The target, a winged helix-turn-helix transcriptional regulator from Methanomicrobiales: MAVDMTGVREETIEAVSRNLISLFPLFHGKIHSRERGITGMQLAGHRVLGVLLRYGPLPISDVGKRLYISKPYMTRLVDNLIAEDLVERLPDASDRRVINIRITGKGRGRIQEIGTMLRDDIQGLFSELSDDDIQVLDESLKNLNRVLGKLRDS

The starting design, a 94-residue minibinder: DDSDLLKLLEILGQMRINFSDLFLDAQDEFKKAKKTGNLGKAKKKMTKLFDEVMDFYLKKLEEFKKDHPELKEMLELLKEYYDEFKSMIKEYSQ

Here is the predicted structure of the unmutated complex.
């Protein structure tokens, strides 16, 4: 009996999707450590700071679109970041209803501090793996990035 | 459509991260409010915010064709988040 190649491809794509979905929480849950005192607000704020560091000043709405964060939650995040002096408001020269935000020097320091903690947690996670396991993981991630890169280029 | 798949995976990744951060945020608010006697107000605020975030993702997912198998799994995950949030609210009930 011949297998329906269309159905096999679709089942394979579904399996790949489920496997990718299952990987996201592994690193987020293991790396996100409450014993370091890092709050959910601080982690979401770190991602906002990353966008601003990469792209420069942006309207609050544009940062939310990039991170898929709702407007009400973006307002909550930005208010917190401003209260901590990590972000500052900039008036838009052409439209007063637009609030641009910009990362501050203190914000750049915070992103570096949290980034170091996250990298340390990743190294701790992998410390129990053998050198062979690390090499297999590295090759697997390179292959994954290469294949996913084809989708981004298409 | 490979373009739709990449967009759905991007949304899924952000969805998992954003809900995880929201749950931690809600837990922090509830623990603080329990100590200060403001738990009812904190529950109302975070429930409204959770509902708005849920609605945001449901609308995002409606932009895609309903025959994508990934959509079914993402909608099931949203249902799990809803159940998880309801459990959190119950945990802080008297």
């Amino acid at each position: 009996m011949a297998v329906d190649m269309t159905g096999v491809r679709e089942e394979t794509i579904e399996a790949v999707s489920r496997n990718l979905i299952s990987l996201f929480p592994l690193f987020h849950g293991k790396i996100h450590s409450r014993e370091r005192g890092i709050t959910g607000m601080q982690l979401a704020g770190h991602r906002v700071l990353g966008v601003l560091l990469r792209y420069g000043p942006l309207p609050i709405s544009d940062v939310g679109k990039r991170l898929y964060i709702s407007k009400p939650y973006m307002t909550r995040l930005v208010d917190n970041l401003i209260a901590e002096d990590l972000v500052e408001r900039l008036p838009d020269a052409s439209d007063r209803r637009v609030i641009n935000i910009r990362i501050t020097g203190k914000g750049r320091g915070r992103i570096q501090e949290i980034g170091t903690m996250l990298r340390d947690d990743i190294q701790g996670l992998f410390s129990e793996l053998s050198d062979d396991d690390i090499q297999v993981l590295d090759e697997s991630l390179k292959n994954l990035n290469r294949v996913l890169g084809k989708l981004r280029d298409s | 459509d490979d373009s739709d798949l990449l967009k759905l995976l991007e949304i899924l990744g952000q969805m998992r991260i954003n809900f995880s951060d929201l749950f931690l945020d809600a837990q922090d608010e509830f623990k603080k409010a329990k100590k200060t006697g403001n738990l009812g107000k904190a529950k109302k605020k975070m429930t409204k915010l959770f509902d708005e975030v849920m609605d945001f993702y449901l609308k995002k997912l409606e932009e895609f064709k309903k025959d994508h198998p990934e959509l079914k799994e993402m909608l099931e995950l949203l249902k799990e988040y809803y159940d998880e949030f309801k459990s959190m609210i119950k945990e802080y009930s008297q």

The site on the target combines helical residues, including Arg34, Leu43, Ala44, Arg47, Pro72, Tyr73 and Arg76, with a loop carrying Tyr68, Ile69 and Ser70. The binder meets it mainly with helices 1 and 2. All structures and outcomes here are computational predictions, and nothing has been measured in an experiment. Each mutant is compared with the parent, the best design up to that point.

The first substitution, E29P, replaces a helix 1 glutamate that forms a salt bridge with the target's Arg76. The mutant scores far below the parent, and the model cannot place it reliably. Proline removes the charge and also disrupts helices, so either effect could be responsible.

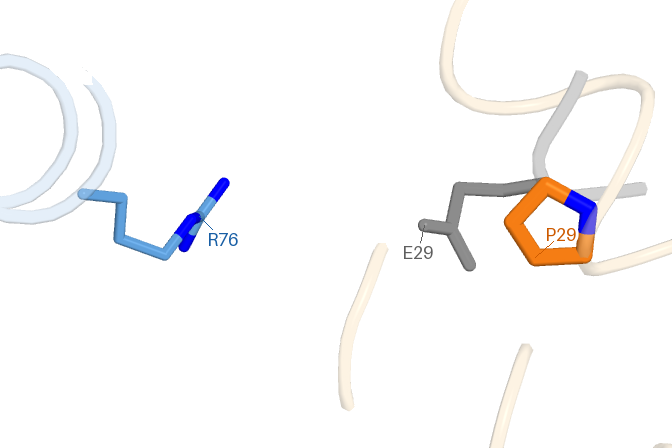
E29P beside the target's Arg76, with the old side chain gray, the new one orange and target residues blue. Each close-up shows one of several predicted models, with close polar atoms joined by dashes; only those that persist from model to model count as bonds in the text.

E70R and E73L come together in helix 3, where Glu70 hydrogen-bonds to the target's Ser17 and Glu73 grazes its Arg18 and Ile21. Predicted binding is much weaker. Arg70 only brushes the target's Glu14, and Leu73 finds no lasting partner. Losing the hydrogen bond or the two negative charges may matter.

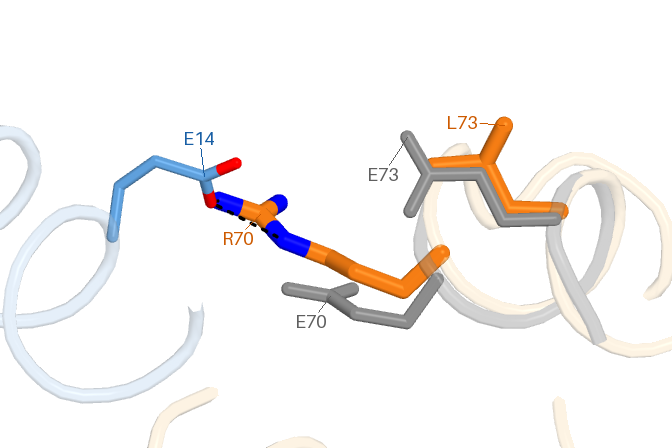
E70R and E73L with the target's Glu14, the old binder overlaid on the new pose.

Next, L5M alters a leucine just touching the target's Ile13 and Ser17, while E73R reverses the charge near its Arg18. This mutant ranks lower. Met5 rests against Ile13, but Arg73 lies against Arg18, and repulsion between the arginines may outweigh the added packing.

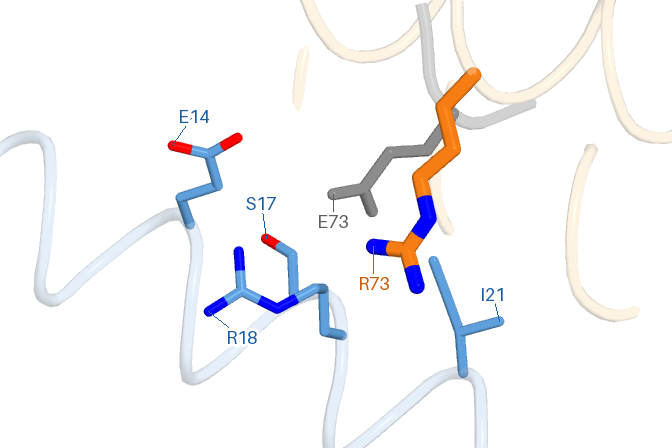
E73R with the target's Glu14, Ser17, Arg18 and Ile21.

D21T replaces an aspartate that sits against the target's Gly40 and Ala44 and pairs with its Arg47. It comes with K60T, at a lysine lying on the target's Tyr68. The pair scores above the parent and is carried forward. Thr21 packs against Leu43 and Ala44, while Thr60 makes no persistent contact. Elsewhere, the binder's Asp28 gains a hydrogen bond to the Gly40 backbone, its Leu24 leaves Gly40, and its Glu70 no longer rests on the target's Ser17. Threonine's methyl group may suit this nonpolar patch better than a carboxylate does, though neither substitution is tested alone.

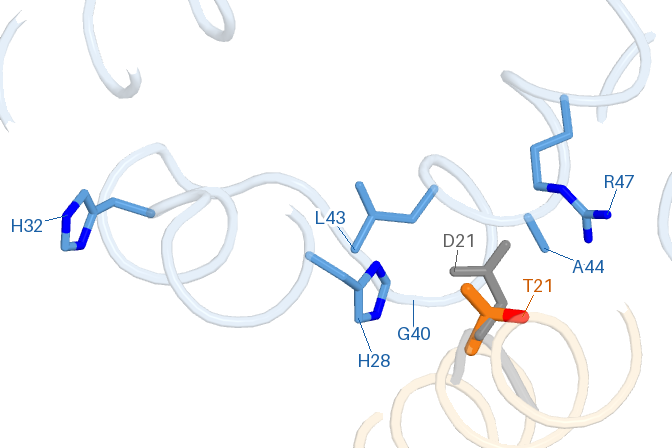
D21T among the target's His28, His32, Gly40, Leu43, Ala44 and Arg47.

In the new parent, Leu24 leans on the target's Arg34, and L24K makes it a lysine. The mutant ranks far lower, with no dependable docked position. A positive charge beside the arginine is a likely cause.

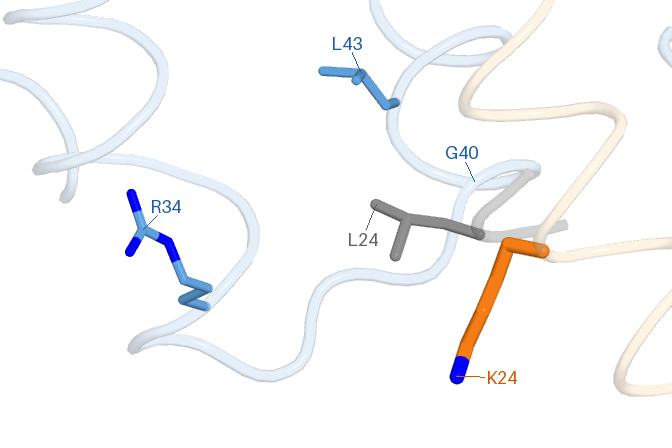
L24K with the target's Arg34, Gly40 and Leu43.

F56A removes a helix 2 ring that covers the target's Tyr68, Ile69 and Ser70, and E73I replaces the glutamate grazing its Arg18. Predicted binding is far weaker. Ala56 hardly reaches Ser70, and the binder's Thr21 loses Leu43. Ile73 packs on the target's Ile21 and a few contacts form elsewhere, but these probably cannot make up for uncovering the loop.

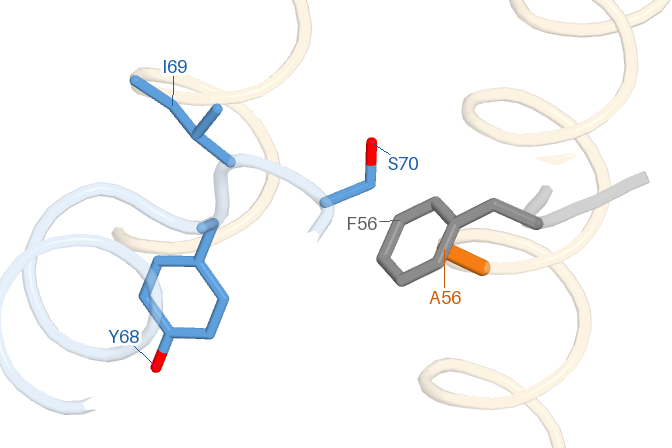
F56A against the target's Tyr68, Ile69 and Ser70.

E10F and Q14W put aromatic rings on helix 1. Both original residues touch the target's Tyr68, and Gln14 also hydrogen-bonds to its Arg47. The mutant scores below the parent. Both rings contact Tyr68, and Trp14 also lies against Arg47 and Leu67. However, Arg47 loses its hydrogen bonds from the binder's positions 14 and 18, gaining only one from Thr21. The extra bulk seems a poor trade for that polar network.

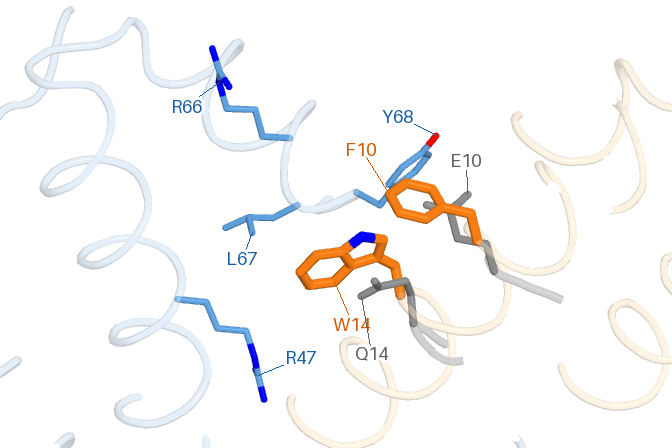
Q14W and E10F with the target's Arg47, Arg66, Leu67 and Tyr68.

F56H changes only the phenylalanine spanning the target's Tyr68, Ile69 and Ser70. It ranks lower. His56 keeps just Ser70, and the binder's Thr21 slips off the target's Ala44. Together with the alanine mutant, this suggests that the loop needs a large hydrophobic partner, and that a smaller, more polar ring falls short.

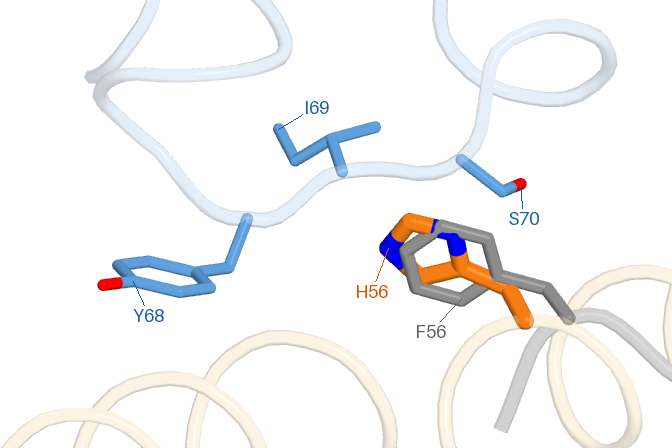
F56H against the target's Tyr68, Ile69 and Ser70.

L9S shortens a leucine resting on the target's Ser17 and Ile21, and E70V replaces a glutamate with no stable contact in this parent. Predicted binding is essentially unchanged, so the parent stays. Ser9 skims Ser17, Val70 has no regular partner, and the binder's Tyr57 gains packing on the target's Tyr68. This edge of the interface appears to contribute little.

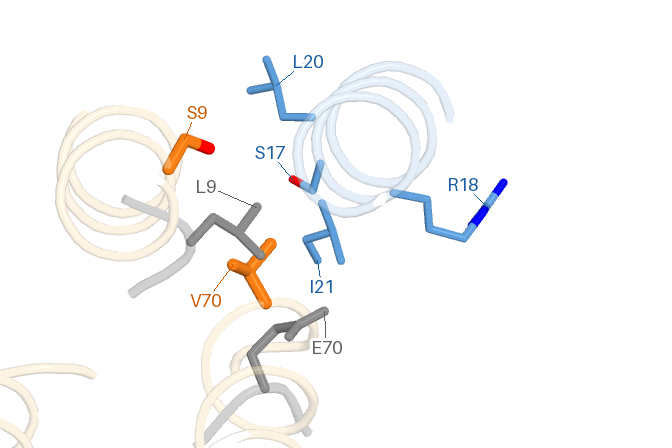
L9S and E70V with the target's Ser17, Arg18, Leu20 and Ile21.

L24M returns to the leucine beside the target's Arg34. The mutant scores level with the parent and is not kept. Met24 reaches the target's Gly40 and Leu43 as well as Arg34, while the binder's Thr21 loses Ala44. Set against lysine, this suggests that a long side chain is acceptable here if it is uncharged.

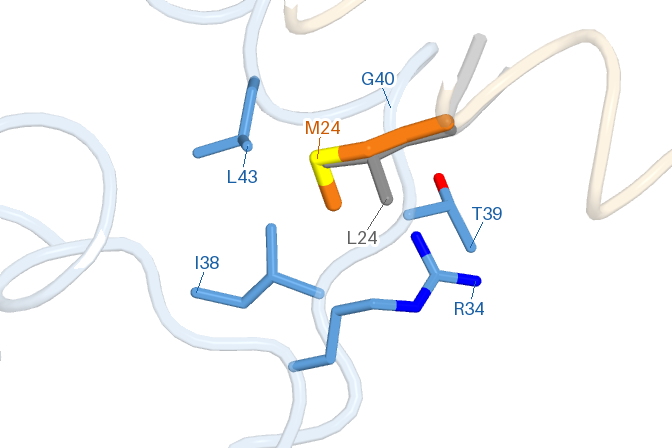
L24M with the target's Arg34, Ile38, Thr39, Gly40 and Leu43.

D28I replaces the aspartate that bridges to the target's Arg34 and hydrogen-bonds to its Gly40 backbone. L49G strips away a leucine lying on its Pro72 and Tyr73. The result ranks far lower, and the predicted arrangement becomes uncertain. Isoleucine can make neither polar bond, while glycine gives up packing and tends to loosen a helix, so either could account for the drop.

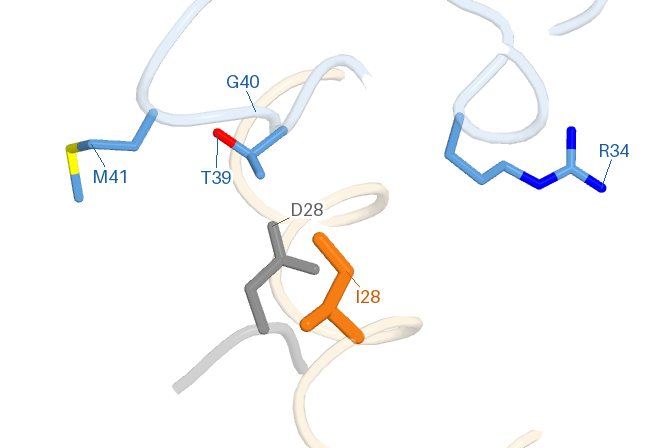
D28I with the target's Arg34, Thr39, Gly40 and Met41.

K31R alters a lysine near the like charge of the target's Arg34, and E52F alters a glutamate resting on its Pro72. This mutant scores far below the parent and yields no trustworthy complex. Arginine preserves the repulsion and phenylalanine may crowd the proline, but there are no reliable contacts to confirm either idea.

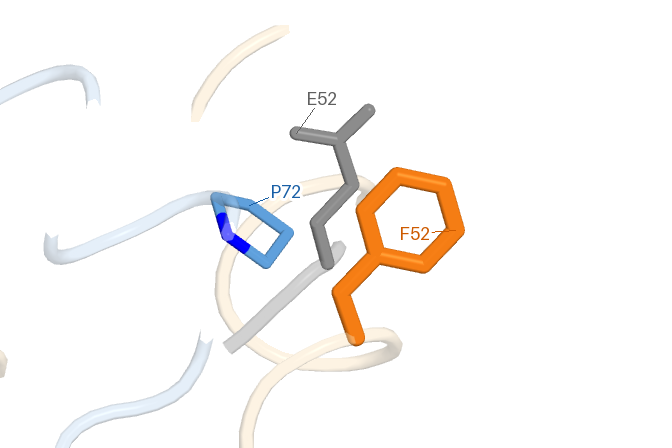
E52F beside the target's Pro72.

I11A trims an isoleucine in contact with the target's Tyr68. The mutant ranks about even with the parent, which is retained. Ala11 still touches the tyrosine, so the larger side chain seems dispensable.

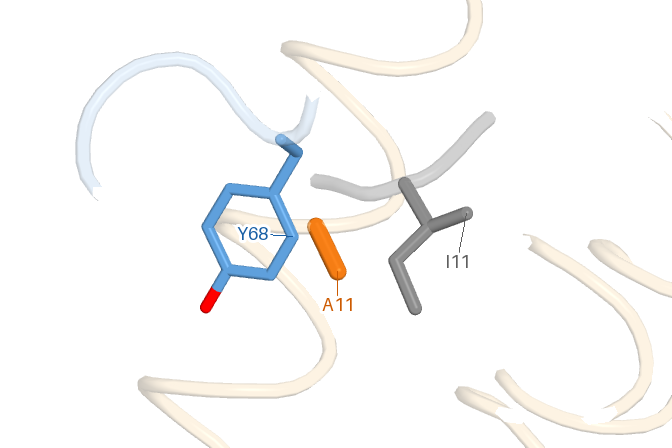
I11A beside the target's Tyr68.

V53T swaps a methyl for a hydroxyl on a helix 2 valine that only grazes the target's Ser70 and Tyr73. Predicted binding is stronger, and this mutant becomes the parent. Thr53 makes the same faint contacts, while the binder's Tyr57 gains packing on the target's Tyr68 and its Thr21 loses Ala44. Both shifts also occur in mutants that do not improve, so the contacts leave the gain unexplained.

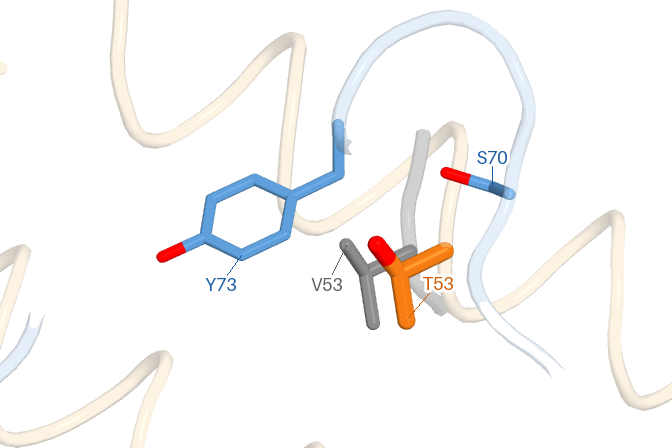
V53T with the target's Ser70 and Tyr73.

G13A adds a methyl to a helix 1 glycine with no consistent target contact. The mutant scores about the same as the parent and is not adopted. Ala13 also stays clear of the target, and any stabilization of the helix brings no evident benefit.

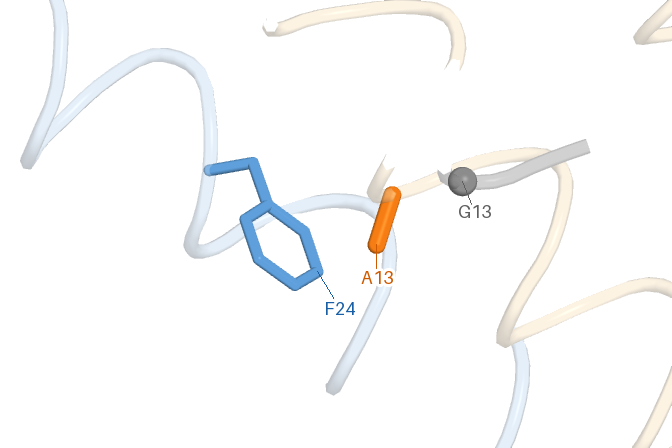
G13A with the target's Phe24.

The best design carries D21T, V53T and K60T. It ranks far above the start, and its interface is predicted with confidence.

Its sequence is: DDSDLLKLLEILGQMRINFSTLFLDAQDEFKKAKKTGNLGKAKKKMTKLFDETMDFYLKTLEEFKKDHPELKEMLELLKEYYDEFKSMIKEYSQ

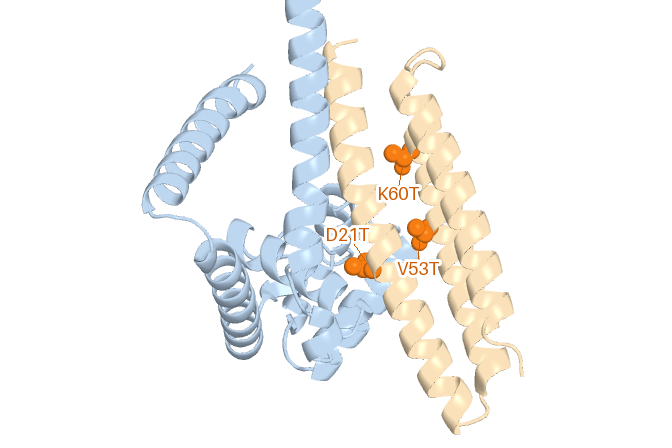
The final complex, with the target pale blue, the binder pale orange and side chains that differ from the start as orange spheres.

The predictions favor a binder that meets the target's arginines with acidic or polar side chains: Asp28 for Arg34, Asp25 and Glu29 for Arg76, and Gln14 and Asn18 for Arg47. They also favor hydrophobic cover, with the binder's Phe56 over the Tyr68–Ser70 loop, its Leu49 over Pro72 and Tyr73, and leucine or methionine at position 24. Threonine is preferred at binder position 53, and at 21 and 60 as a pair. Positions 11 and 13 accept alanine.

The clearest things to avoid in the binder are lysine at 24, proline at 29 and a smaller or more polar residue at 56. Aromatic rings at 10 and 14, the loss of Asp28 and Leu49, K31R with E52F, and replacements of Glu73 are also disfavored, although these are seen only in double mutants, where the individual effects cannot be separated.